Side-chain substitutions in a minibinder against a phage head-tail attachment protein

The target is a phage head-tail attachment protein from Hyphomicrobiales, or possibly one domain of it: MSFLDDIPDLIADALGDDFLDAVLTRETVGAPDPATPWEPGAVTTTSYPCKAINDEWASSYLAGGLVNAGDCKVLVLASTLIVEPAPGDRITVRDETFTVVPEGRGQPAVSTDPAKATWTLRASR

The starting design is a helical minibinder of 89 residues: QRRRERYERYLEYRRAFAEFIKRIRDEGEDELADVLEAAFDVVAEVVRDGDPRALARLDPDSDVGLYARLFAMNPRVFELLARRFLEQQ

The two are predicted to dock like this:
């Protein structure tokens, strides 16, 4: 293991208790049943626990149209989440659920930091 | 007296953190090293002056702003990073 690969775990160990318990939920659609191929496959919902906090985007981003009014920023400790977040995922922080929105206006749906210790999610209610 | 002991411990962790940053630069990750060093300097200024204004002036969506906020949430992050680095020596 390289020295750099340990940094995300160190960050999560140090800050995990300062972040909130959260759950990322993903829906996936299975293959159609061969007997009824015209019907969509079963929907499977998977839940992934993690540590996260939600915050507001800077007002300059809102004024510039980079994010929509009411969008929030969800910061996730990357090593506490076993999957990479994606557009369409939902994340529940405390008792509020947000949906990761698609990339738009030059702002990605999911980004990381130089140490890959965090995910920043662009999300909406 | 207790302040002198805390100051001496702070100096030790600052020295270890500088070696941690140097190791990151030696691995070729100059951008990461720059971000962590800048974030450390901001939080150190906040702690030294007892005034959070240095943190409040940062763009919270920049890399430096992100890490300065993370470090400010729990300054023990510096101790844990430095300790882990010392243990790997």
């Amino acid at each position: 293991m390289s020295f750099l690969d340990d940094i995300p775990d160190l960050i999560a160990d140090a800050l995990g208790d300062d972040f909130l318990d959260a759950v990322l939920t993903r829906e996936t659609v299975g293959a159609p049943d061969p007997a009824t191929p015209w019907e969509p496959g079963a929907v499977t919902t998977t839940s992934y626990p993690c540590k996260a906090i939600n915050d507001e985007w800077a007002s300059s981003y809102l004024a510039g149209g980079l994010v929509n009014a009411g969008d929030c920023k969800v910061l996730v400790l990357a090593s506490t989440l076993i999957v990479e977040p994606a557009p369409g995922d939902r994340i529940t922080v405390r008792d509020e659920t947000f949906t990761v929105v698609p990339e738009g206006r030059g702002q990605p749906a999911v980004s990381t930091d130089p140490a890959k210790a965090t995910w920043t999610l662009r999300a909406s209610r | 007296q207790r302040r002198r002991e805390r100051y001496e411990r702070y100096l030790e962790y600052r020295r270890a953190f500088a070696e941690f940053i140097k190791r990151i630069r030696d691995e070729g990750e100059d951008e990461l090293a720059d971000v962590l060093e800048a974030a450390f300097d901001v939080v150190a200024e906040v702690v030294r002056d007892g005034d959070p204004r240095a943190l409040a002036r940062l763009d919270p969506d920049s890399d430096v702003g992100l890490y300065a906020r993370l470090f400010a949430m729990n300054p023990r992050v510096f101790e844990l990073l430095a300790r882990r680095f010392l243990e790997q020596q």

The site has a largely nonpolar helical face, where target Phe3, Leu4, Ile7, Leu10, Ile11, Ala14 and Leu15 meet binder helices 1, 4 and 5. Beside it lie a target loop carrying Asp113, Pro114 and Ala115, and strands carrying Asp55, Lys73 and Leu75. All structures and binding changes described here are computed, not observed.

Substitutions always refer to the binder. Each variant is made from, and compared with, the running best, which at first is the starting design.

Variant 1. Leu32Val + Arg69Tyr + Leu80Phe is predicted to bind far more weakly. The model cannot place it reliably, so only the former contacts offer clues. Binder Leu32 lies against target Pro114 and Ala115, Arg69 pairs with target Asp55, and Leu80 covers target Ala14. Tyrosine cannot form that salt bridge, but the other size changes may matter as much.

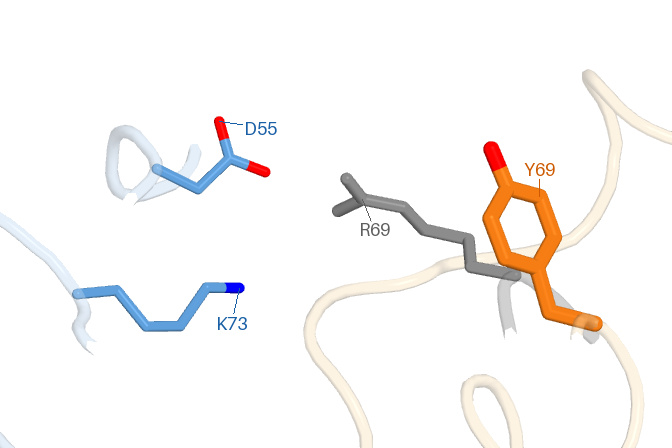
Arg69Tyr near target Asp55 and Lys73, overlaid on the earlier pose, with the old side chain gray, the new one orange and target residues blue. In every panel, a dashed line is a polar contact in that particular model; some don't hold up in repeat predictions, and the text doesn't count them.

Variant 2. Phe20Tyr + Ile24Met + Tyr67Met underperforms severely in silico and has no dependable binding geometry. Binder Phe20 and Ile24 normally cover target Phe3 and Ile7, while Tyr67 touches target Ile11 and hydrogen-bonds to Asp113. Methionine cannot supply that bond, and the new hydroxyl at position 20 may suit its nonpolar surroundings poorly.

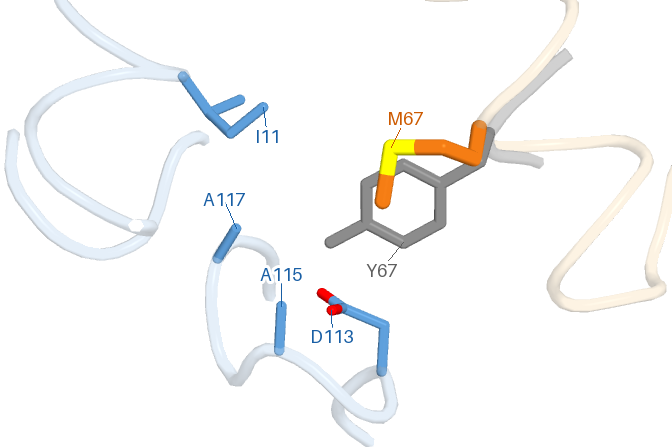
Tyr67Met, overlaid on the earlier pose, with target Ile11, Asp113, Ala115 and Ala117.

Variant 3. With Glu29Gln + Leu66Asn + Arg69Lys, predicted affinity decreases. Binder Gln29 keeps the contact with target Leu4, and Lys69 keeps the salt bridge to target Asp55. Asn66, however, gives up leucine's contact with target Leu75 and only grazes Lys73 and Thr120. That lost packing is a plausible cause, although binder Asn74 also loses its hydrogen bond to target Asp18.

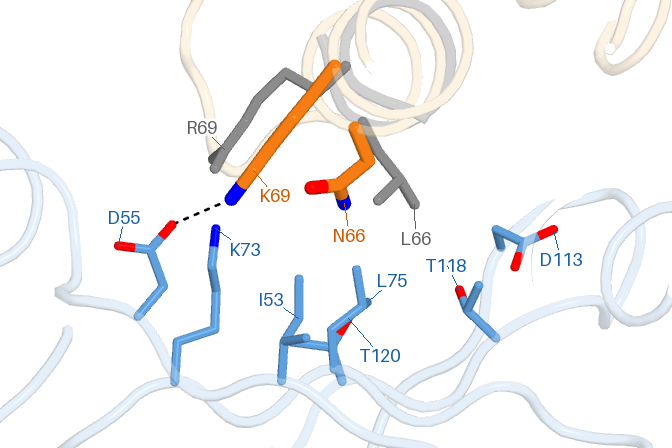
Arg69Lys and Leu66Asn among target Asp55, Lys73, Leu75 and Thr120.

Variant 4. Phe20Arg + Asp61Asn + Asp63Gly is a much poorer predicted binder. Binder Asp61, in a loop, rests against target Trp57 and Tyr61 and forms a salt bridge with Lys73; neutral asparagine retains only a hydrogen bond to that lysine. Arg20 no longer reaches target Ile7, and Gly63 scarcely meets target Pro114. New contacts with target Leu62 and Leu66 apparently fail to compensate.

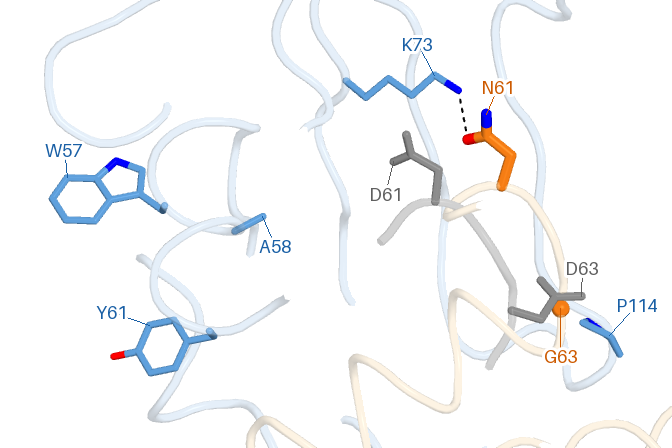
Asp61Asn and Asp63Gly with target Trp57, Tyr61, Lys73 and Pro114.

Variant 5. Glu29Ala + Ala44Glu + Tyr67Val is predicted to weaken binding greatly. No reliable complex emerges. Binder position 44 has no steady target contact to lose, and position 29 lies against target Leu4. Suspicion again falls on position 67, since valine is short and cannot hydrogen-bond to target Asp113 through its side chain.

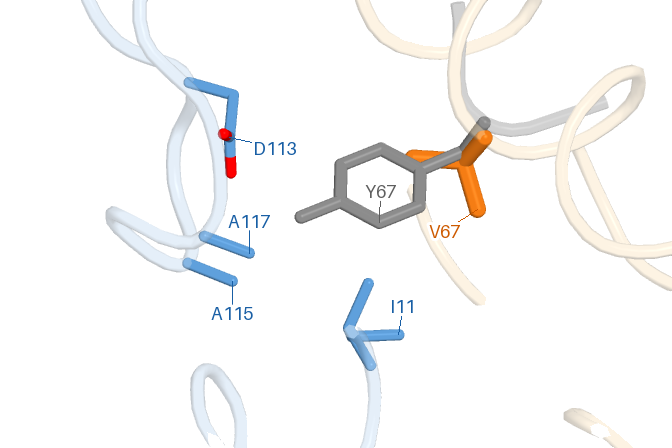
Tyr67Val, overlaid on the earlier pose, near target Ile11 and Asp113.

Variant 6. Phe20Met + Arg23Met + Leu32Phe + Leu66His leaves predicted affinity about the same. Binder Phe32 extends to target Leu4 and Ile7, and His66 keeps target Leu75 while hydrogen-bonding to Thr118. Both methionines touch target Phe3, but position 20 loses target Ile7, and binder Arg69 loses its salt bridge to target Asp55. Gains and losses may cancel.

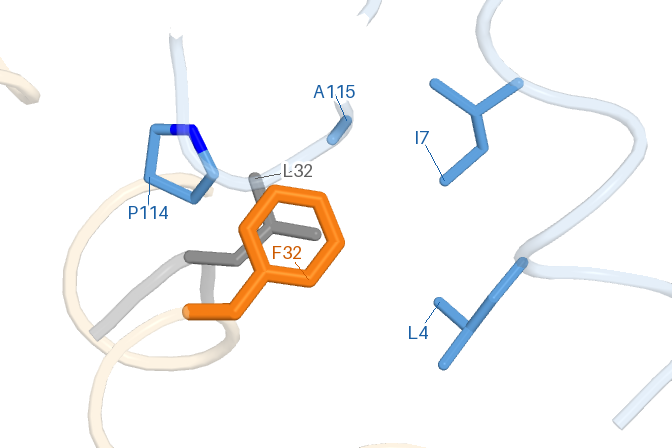
Leu32Phe with target Leu4, Ile7, Pro114 and Ala115.

Variant 7. Leu32Ala + Leu36Phe + Asp63Asn outperforms the starting design in silico. Binder Leu36, in helix 2, has no steady target contact, whereas phenylalanine reaches target Leu4, Ile7 and Ala115. Ala32, a turn away, now touches target Leu4 instead of the loop. Asn63 stays against target Pro114 and removes a negative charge near Asp113. Better nonpolar filling and less repulsion could both contribute. All three substitutions are carried forward in the new running best.

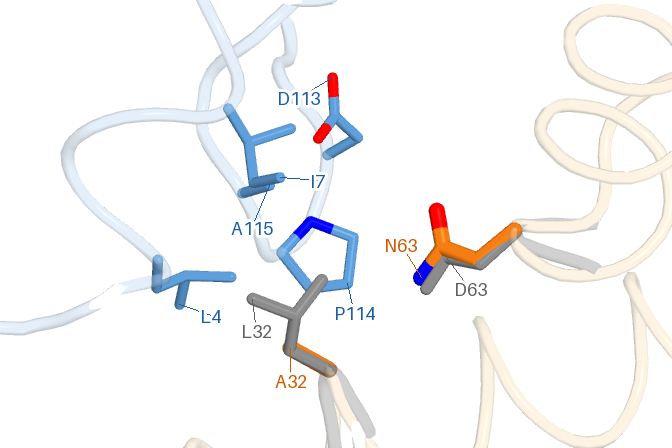
Leu32Ala and Asp63Asn with target Leu4, Asp113, Pro114 and Ala115.

Variant 8. Glu8Leu + Leu80Lys + Gln88Ser is predicted to bind about as tightly as the running best, and is not retained. Binder position 8 stays clear of the target, and Ser88 only brushes target Phe3. Lys80 abandons leucine's contacts with target Leu10, Asp13 and Ala14, suggesting that this packing is dispensable here or is offset by binder Ile24 regaining target Leu4.

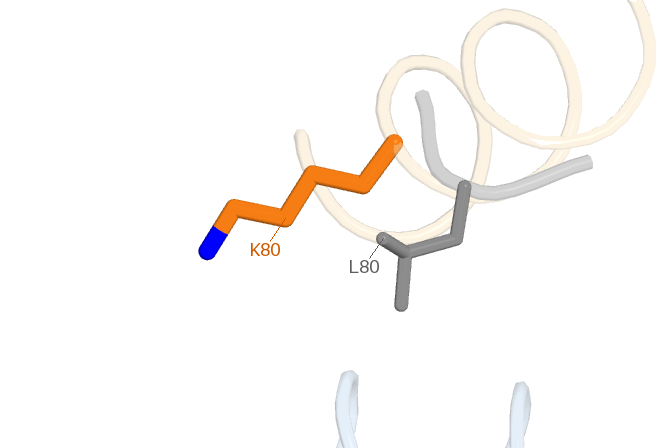
Leu80Lys, with the old binder overlaid on the new pose and no target residue near enough to draw.

Variant 9. For Phe20Leu + Ala32Gly + Asp61Pro + Phe85Trp, predicted affinity decreases sharply. The model finds no convincing pose. Proline removes the charge that pairs binder Asp61 with target Lys73 and constrains the loop backbone. Glycine may also loosen helix 2, and Leu20 offers less surface to target Phe3 and Ile7. These effects cannot be separated.

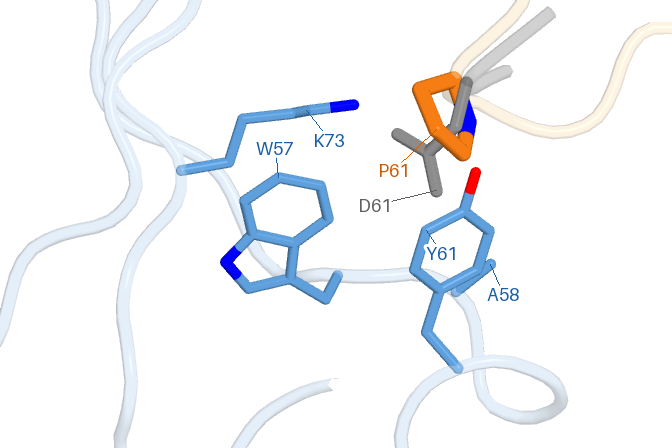
Asp61Pro, overlaid on the earlier pose, with target Trp57, Ala58, Tyr61 and Lys73.

Variant 10. Ile24Val + Phe78Ile + Gln88Ser is predicted to strengthen binding. Binder Ile24 only skims target Phe3 and Leu4, while the smaller valine settles against Leu4. Binder Glu27 trades hydrogen bonds for packing with those same target residues, so helix 1 may sit more snugly. Ile78 has no steady target contact, and Ser88, also present in the neutral variant 8, still meets target Phe3. This becomes the running best, with all three substitutions kept.

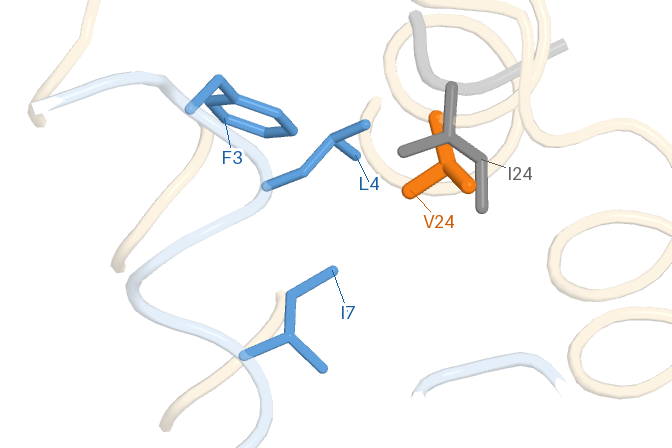
Ile24Val beside target Phe3, Leu4 and Ile7.

Variant 11. Phe36Leu + Tyr67Leu + Arg69Lys is a far poorer predicted binder. Its placement on the target is uncertain. Binder Arg69 has no steady contact in the running best, so the two lost rings are likelier causes: Phe36 spans target Ile7 and Ala115, and Tyr67 links target Ile11 with Asp113. Leucine preserves nonpolar character but lacks their reach and tyrosine's hydroxyl.

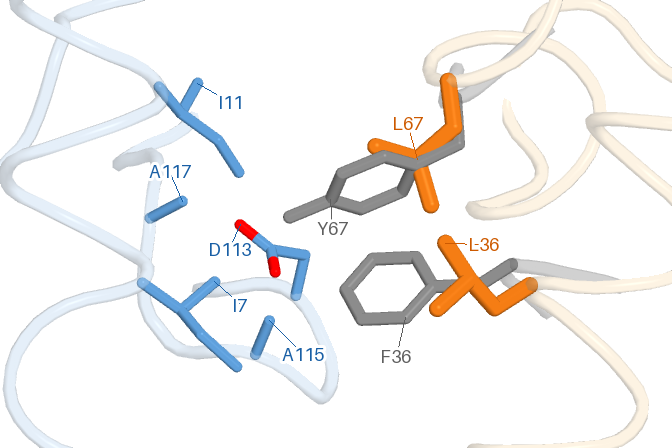
Tyr67Leu and Phe36Leu, overlaid on the earlier pose, with target Ile7, Ile11, Asp113 and Ala115.

Variant 12. Glu27Pro + Glu31Asp + Asp61Lys underperforms by a wide margin in silico. The binder shifts on the target. Pro27 loses target Phe3 and Leu4, and the shorter Asp31 loses target Pro114. Lys61 replaces the salt-bridge partner of target Lys73 with a like charge and merely grazes target Gly65. Charge repulsion and proline's disruption of helix 1 could each promote the shift.

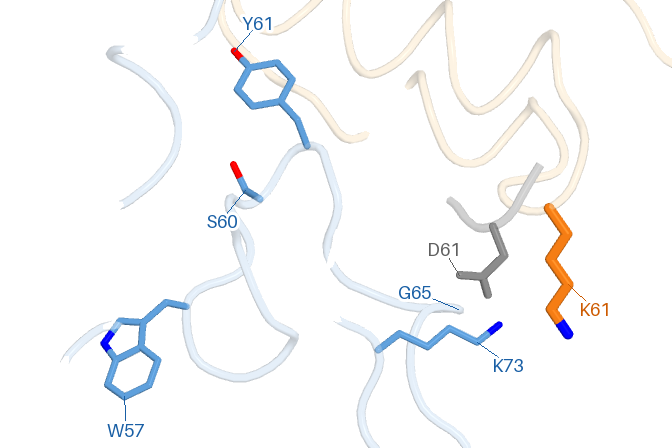
Asp61Lys with target Tyr61, Gly65 and Lys73.

Variant 13. Glu27Ile + Tyr67Trp + Val77Ile + Leu81Phe is predicted to bind more weakly. Binder Trp67 keeps target Ile11 and the hydrogen bond to Asp113, and adds Ala117. Ile77 and Phe81 also reach target Ile11, but Ile27 loses target Leu4 and Phe81 loses target Leu10. Binder Leu70 parts from target Phe19, and Asn74 loses its bond to target Asp18. The added bulk around target Ile11 may displace neighboring contacts.

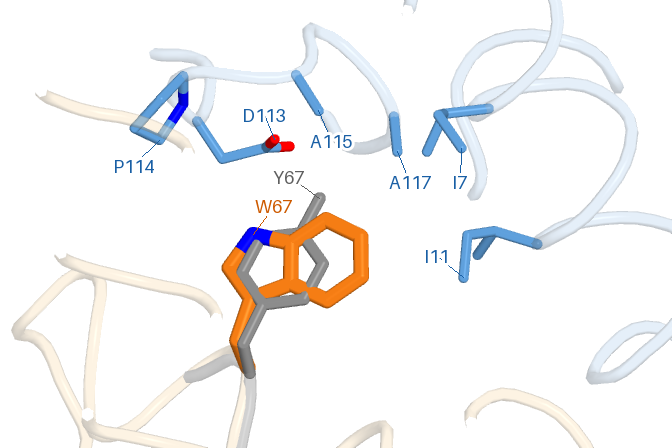
Tyr67Trp with target Ile11, Asp113 and Ala117.

Variant 14. Val24Ile + Ala32Leu + Met73Arg + Ala82Ile makes no appreciable difference to predicted binding and is set aside. Binder Ile24 only brushes target Leu4, while Leu32 adds target Ala115. Arg73 keeps target Leu15 and Asp18 but loses Phe19, and forms no salt bridge despite the nearby acid. Ile82 has no steady contact. Alanine at position 32 therefore seems not to be essential.

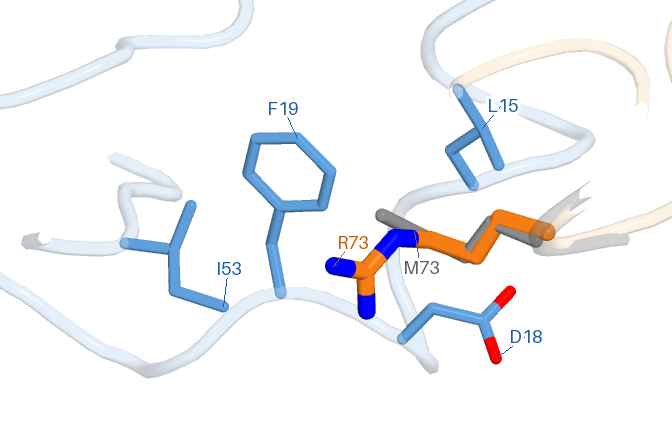
Met73Arg with target Leu15, Asp18 and Phe19.

Variant 15. With Glu27Lys + Glu31Leu + Tyr67His, predicted affinity decreases steeply. No trustworthy pose is obtained. Histidine is aromatic and can donate a hydrogen bond, but it may be too short to link target Ile11 and Asp113 as tyrosine does. The replaced glutamates also touch target Phe3, Leu4 and Pro114, so position 67 cannot take all the blame.

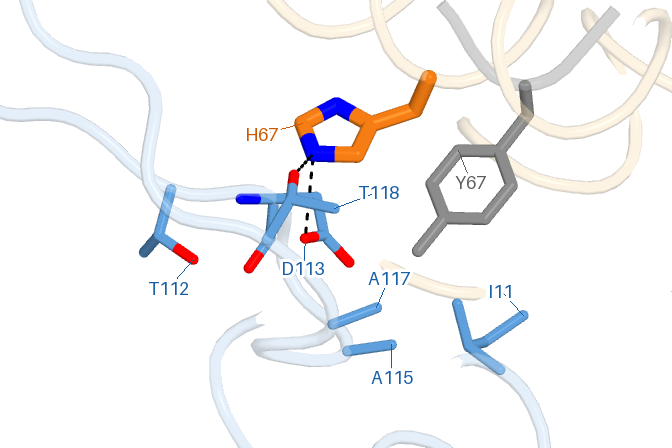
Tyr67His with target Ile11, Asp113, Ala115 and Ala117.

Variant 16. Glu29Ala + Asp30Pro + Val43Ala + Glu45Arg is a better predicted binder. The contacts do not explain why: binder Ala29 still touches target Leu4, and the other substituted positions have no steady target contact. Proline may stabilize the start of helix 2, and shedding negative charge may suit this acidic target. The result also suggests that Glu29Ala is not the main liability in variant 5. All four substitutions enter the running best.

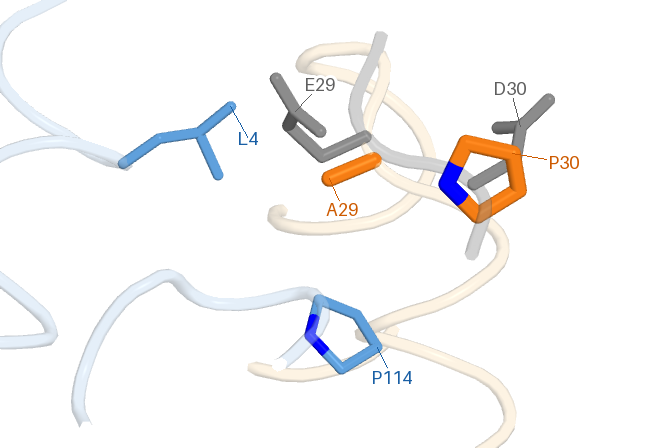
Glu29Ala and Asp30Pro with target Leu4 and Pro114.

Variant 17. Asp61Ile + Leu66Lys + Arg84Leu + Phe85Gly is predicted to weaken binding substantially. Binder Ile61 loses the salt bridge to target Lys73 and the hydrogen bond to the backbone of target Ala58. Lys66 exchanges target Leu75 for a hydrogen bond to Thr120. Leu84 adds target Ile7 but forfeits arginine's salt bridge to target Asp6, and Gly85 may destabilize helix 5. The extra nonpolar contact apparently cannot repay these losses.

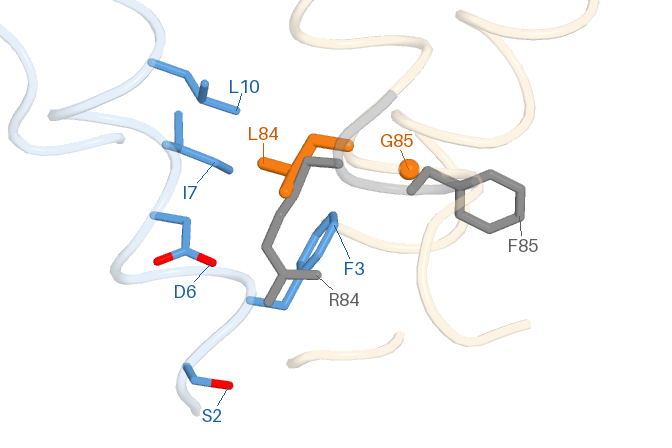
Arg84Leu and Phe85Gly with target Phe3, Asp6, Ile7 and Leu10.

Variant 18. Val24Tyr + Ala29Ser + Ala32Ile is predicted to bind much more weakly. Binder Tyr24 still touches target Leu4, but Ser29 does not, and Ile32 keeps target Pro114 while losing Ala115. Binder Glu27 and Glu31 also lose their contacts. A large ring at position 24 may prop this end of the binder away from the target.

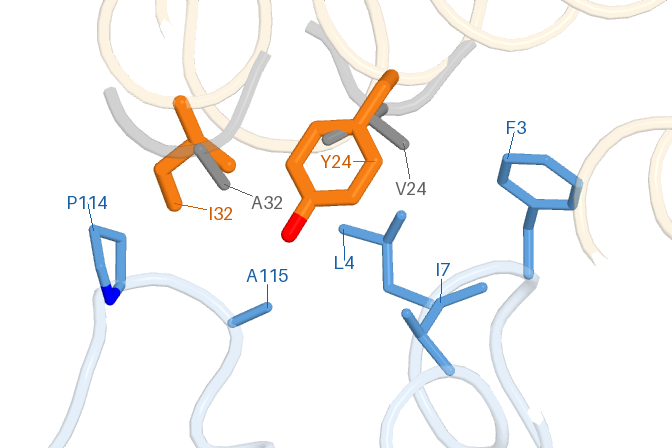
Val24Tyr and Ala32Ile with target Phe3, Leu4, Pro114 and Ala115.

Variant 19. Glu27Trp + Ala32Phe + Val35Ile + Phe36Arg greatly underperforms the running best in silico. Binder Trp27 keeps target Leu4 but loses Phe3, and positions 32, 35 and 36 are left without steady contacts. Phe32 is tolerated in variant 6, where position 36 is leucine. A likelier cause is thus the charged arginine, which suits the nonpolar surface of target Ile7 and Ala115 poorly.

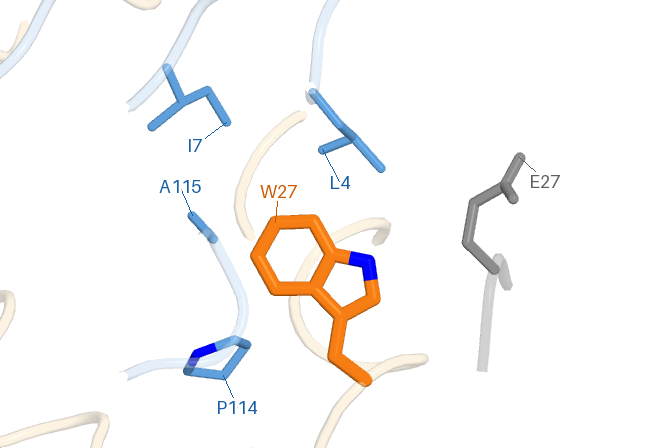
Glu27Trp, with the old binder overlaid on the new pose, and target Leu4, Ile7, Pro114 and Ala115.

The best design overall is variant 16, which includes the substitutions of variants 7 and 10. It is predicted to bind far more tightly than the starting design, and its interface is modelled with confidence: QRRRERYERYLEYRRAFAEFIKRVRDEGAPEAADVFEAAFDVAARVVRDGDPRALARLDPDSNVGLYARLFAMNPRVIELLARRFLESQ

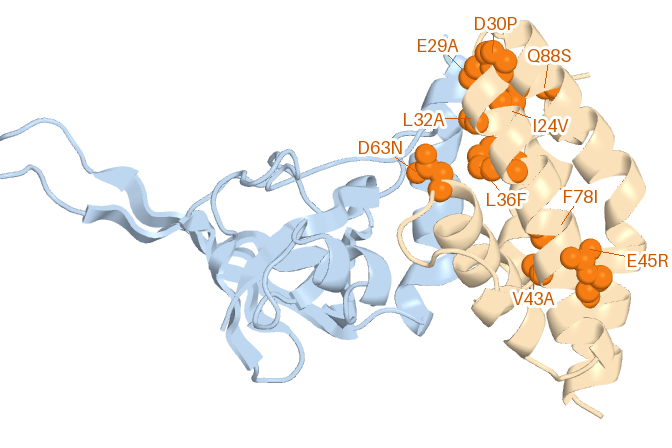
The final complex, with the target pale blue, the binder pale orange and side chains that differ from the start as orange spheres.

Because every variant changes several residues, preferences at single positions remain inferences. On the target's helical face, the predictions favor close nonpolar packing. Binder Phe20, Val24 and Ala29 cover target Phe3, Leu4 and Ile7, helped by the side chain of Glu27, and Phe36 bridges target Ile7 and Ala115. Binder Leu70, Met73, Val77 and Leu81 continue this surface across target Leu10 to Phe19. Positions 32, 73 and 80 appear more permissive.

The predictions also favor a few well-placed polar groups. Binder position 67 is best served by tyrosine, whose ring meets target Ile11 while its hydroxyl reaches Asp113. Position 61 calls for an acid opposite target Lys73, and position 66 for a side chain that stays against target Leu75. Neutral Asn63 beside target Pro114 and Arg84 paired with target Asp6 also belong to the favored design.

The predictions argue against shortening Tyr67, removing or reversing the charge of Asp61, replacing Glu27, placing a large ring at position 24 or a charge at position 36, and adding bulk around target Ile11.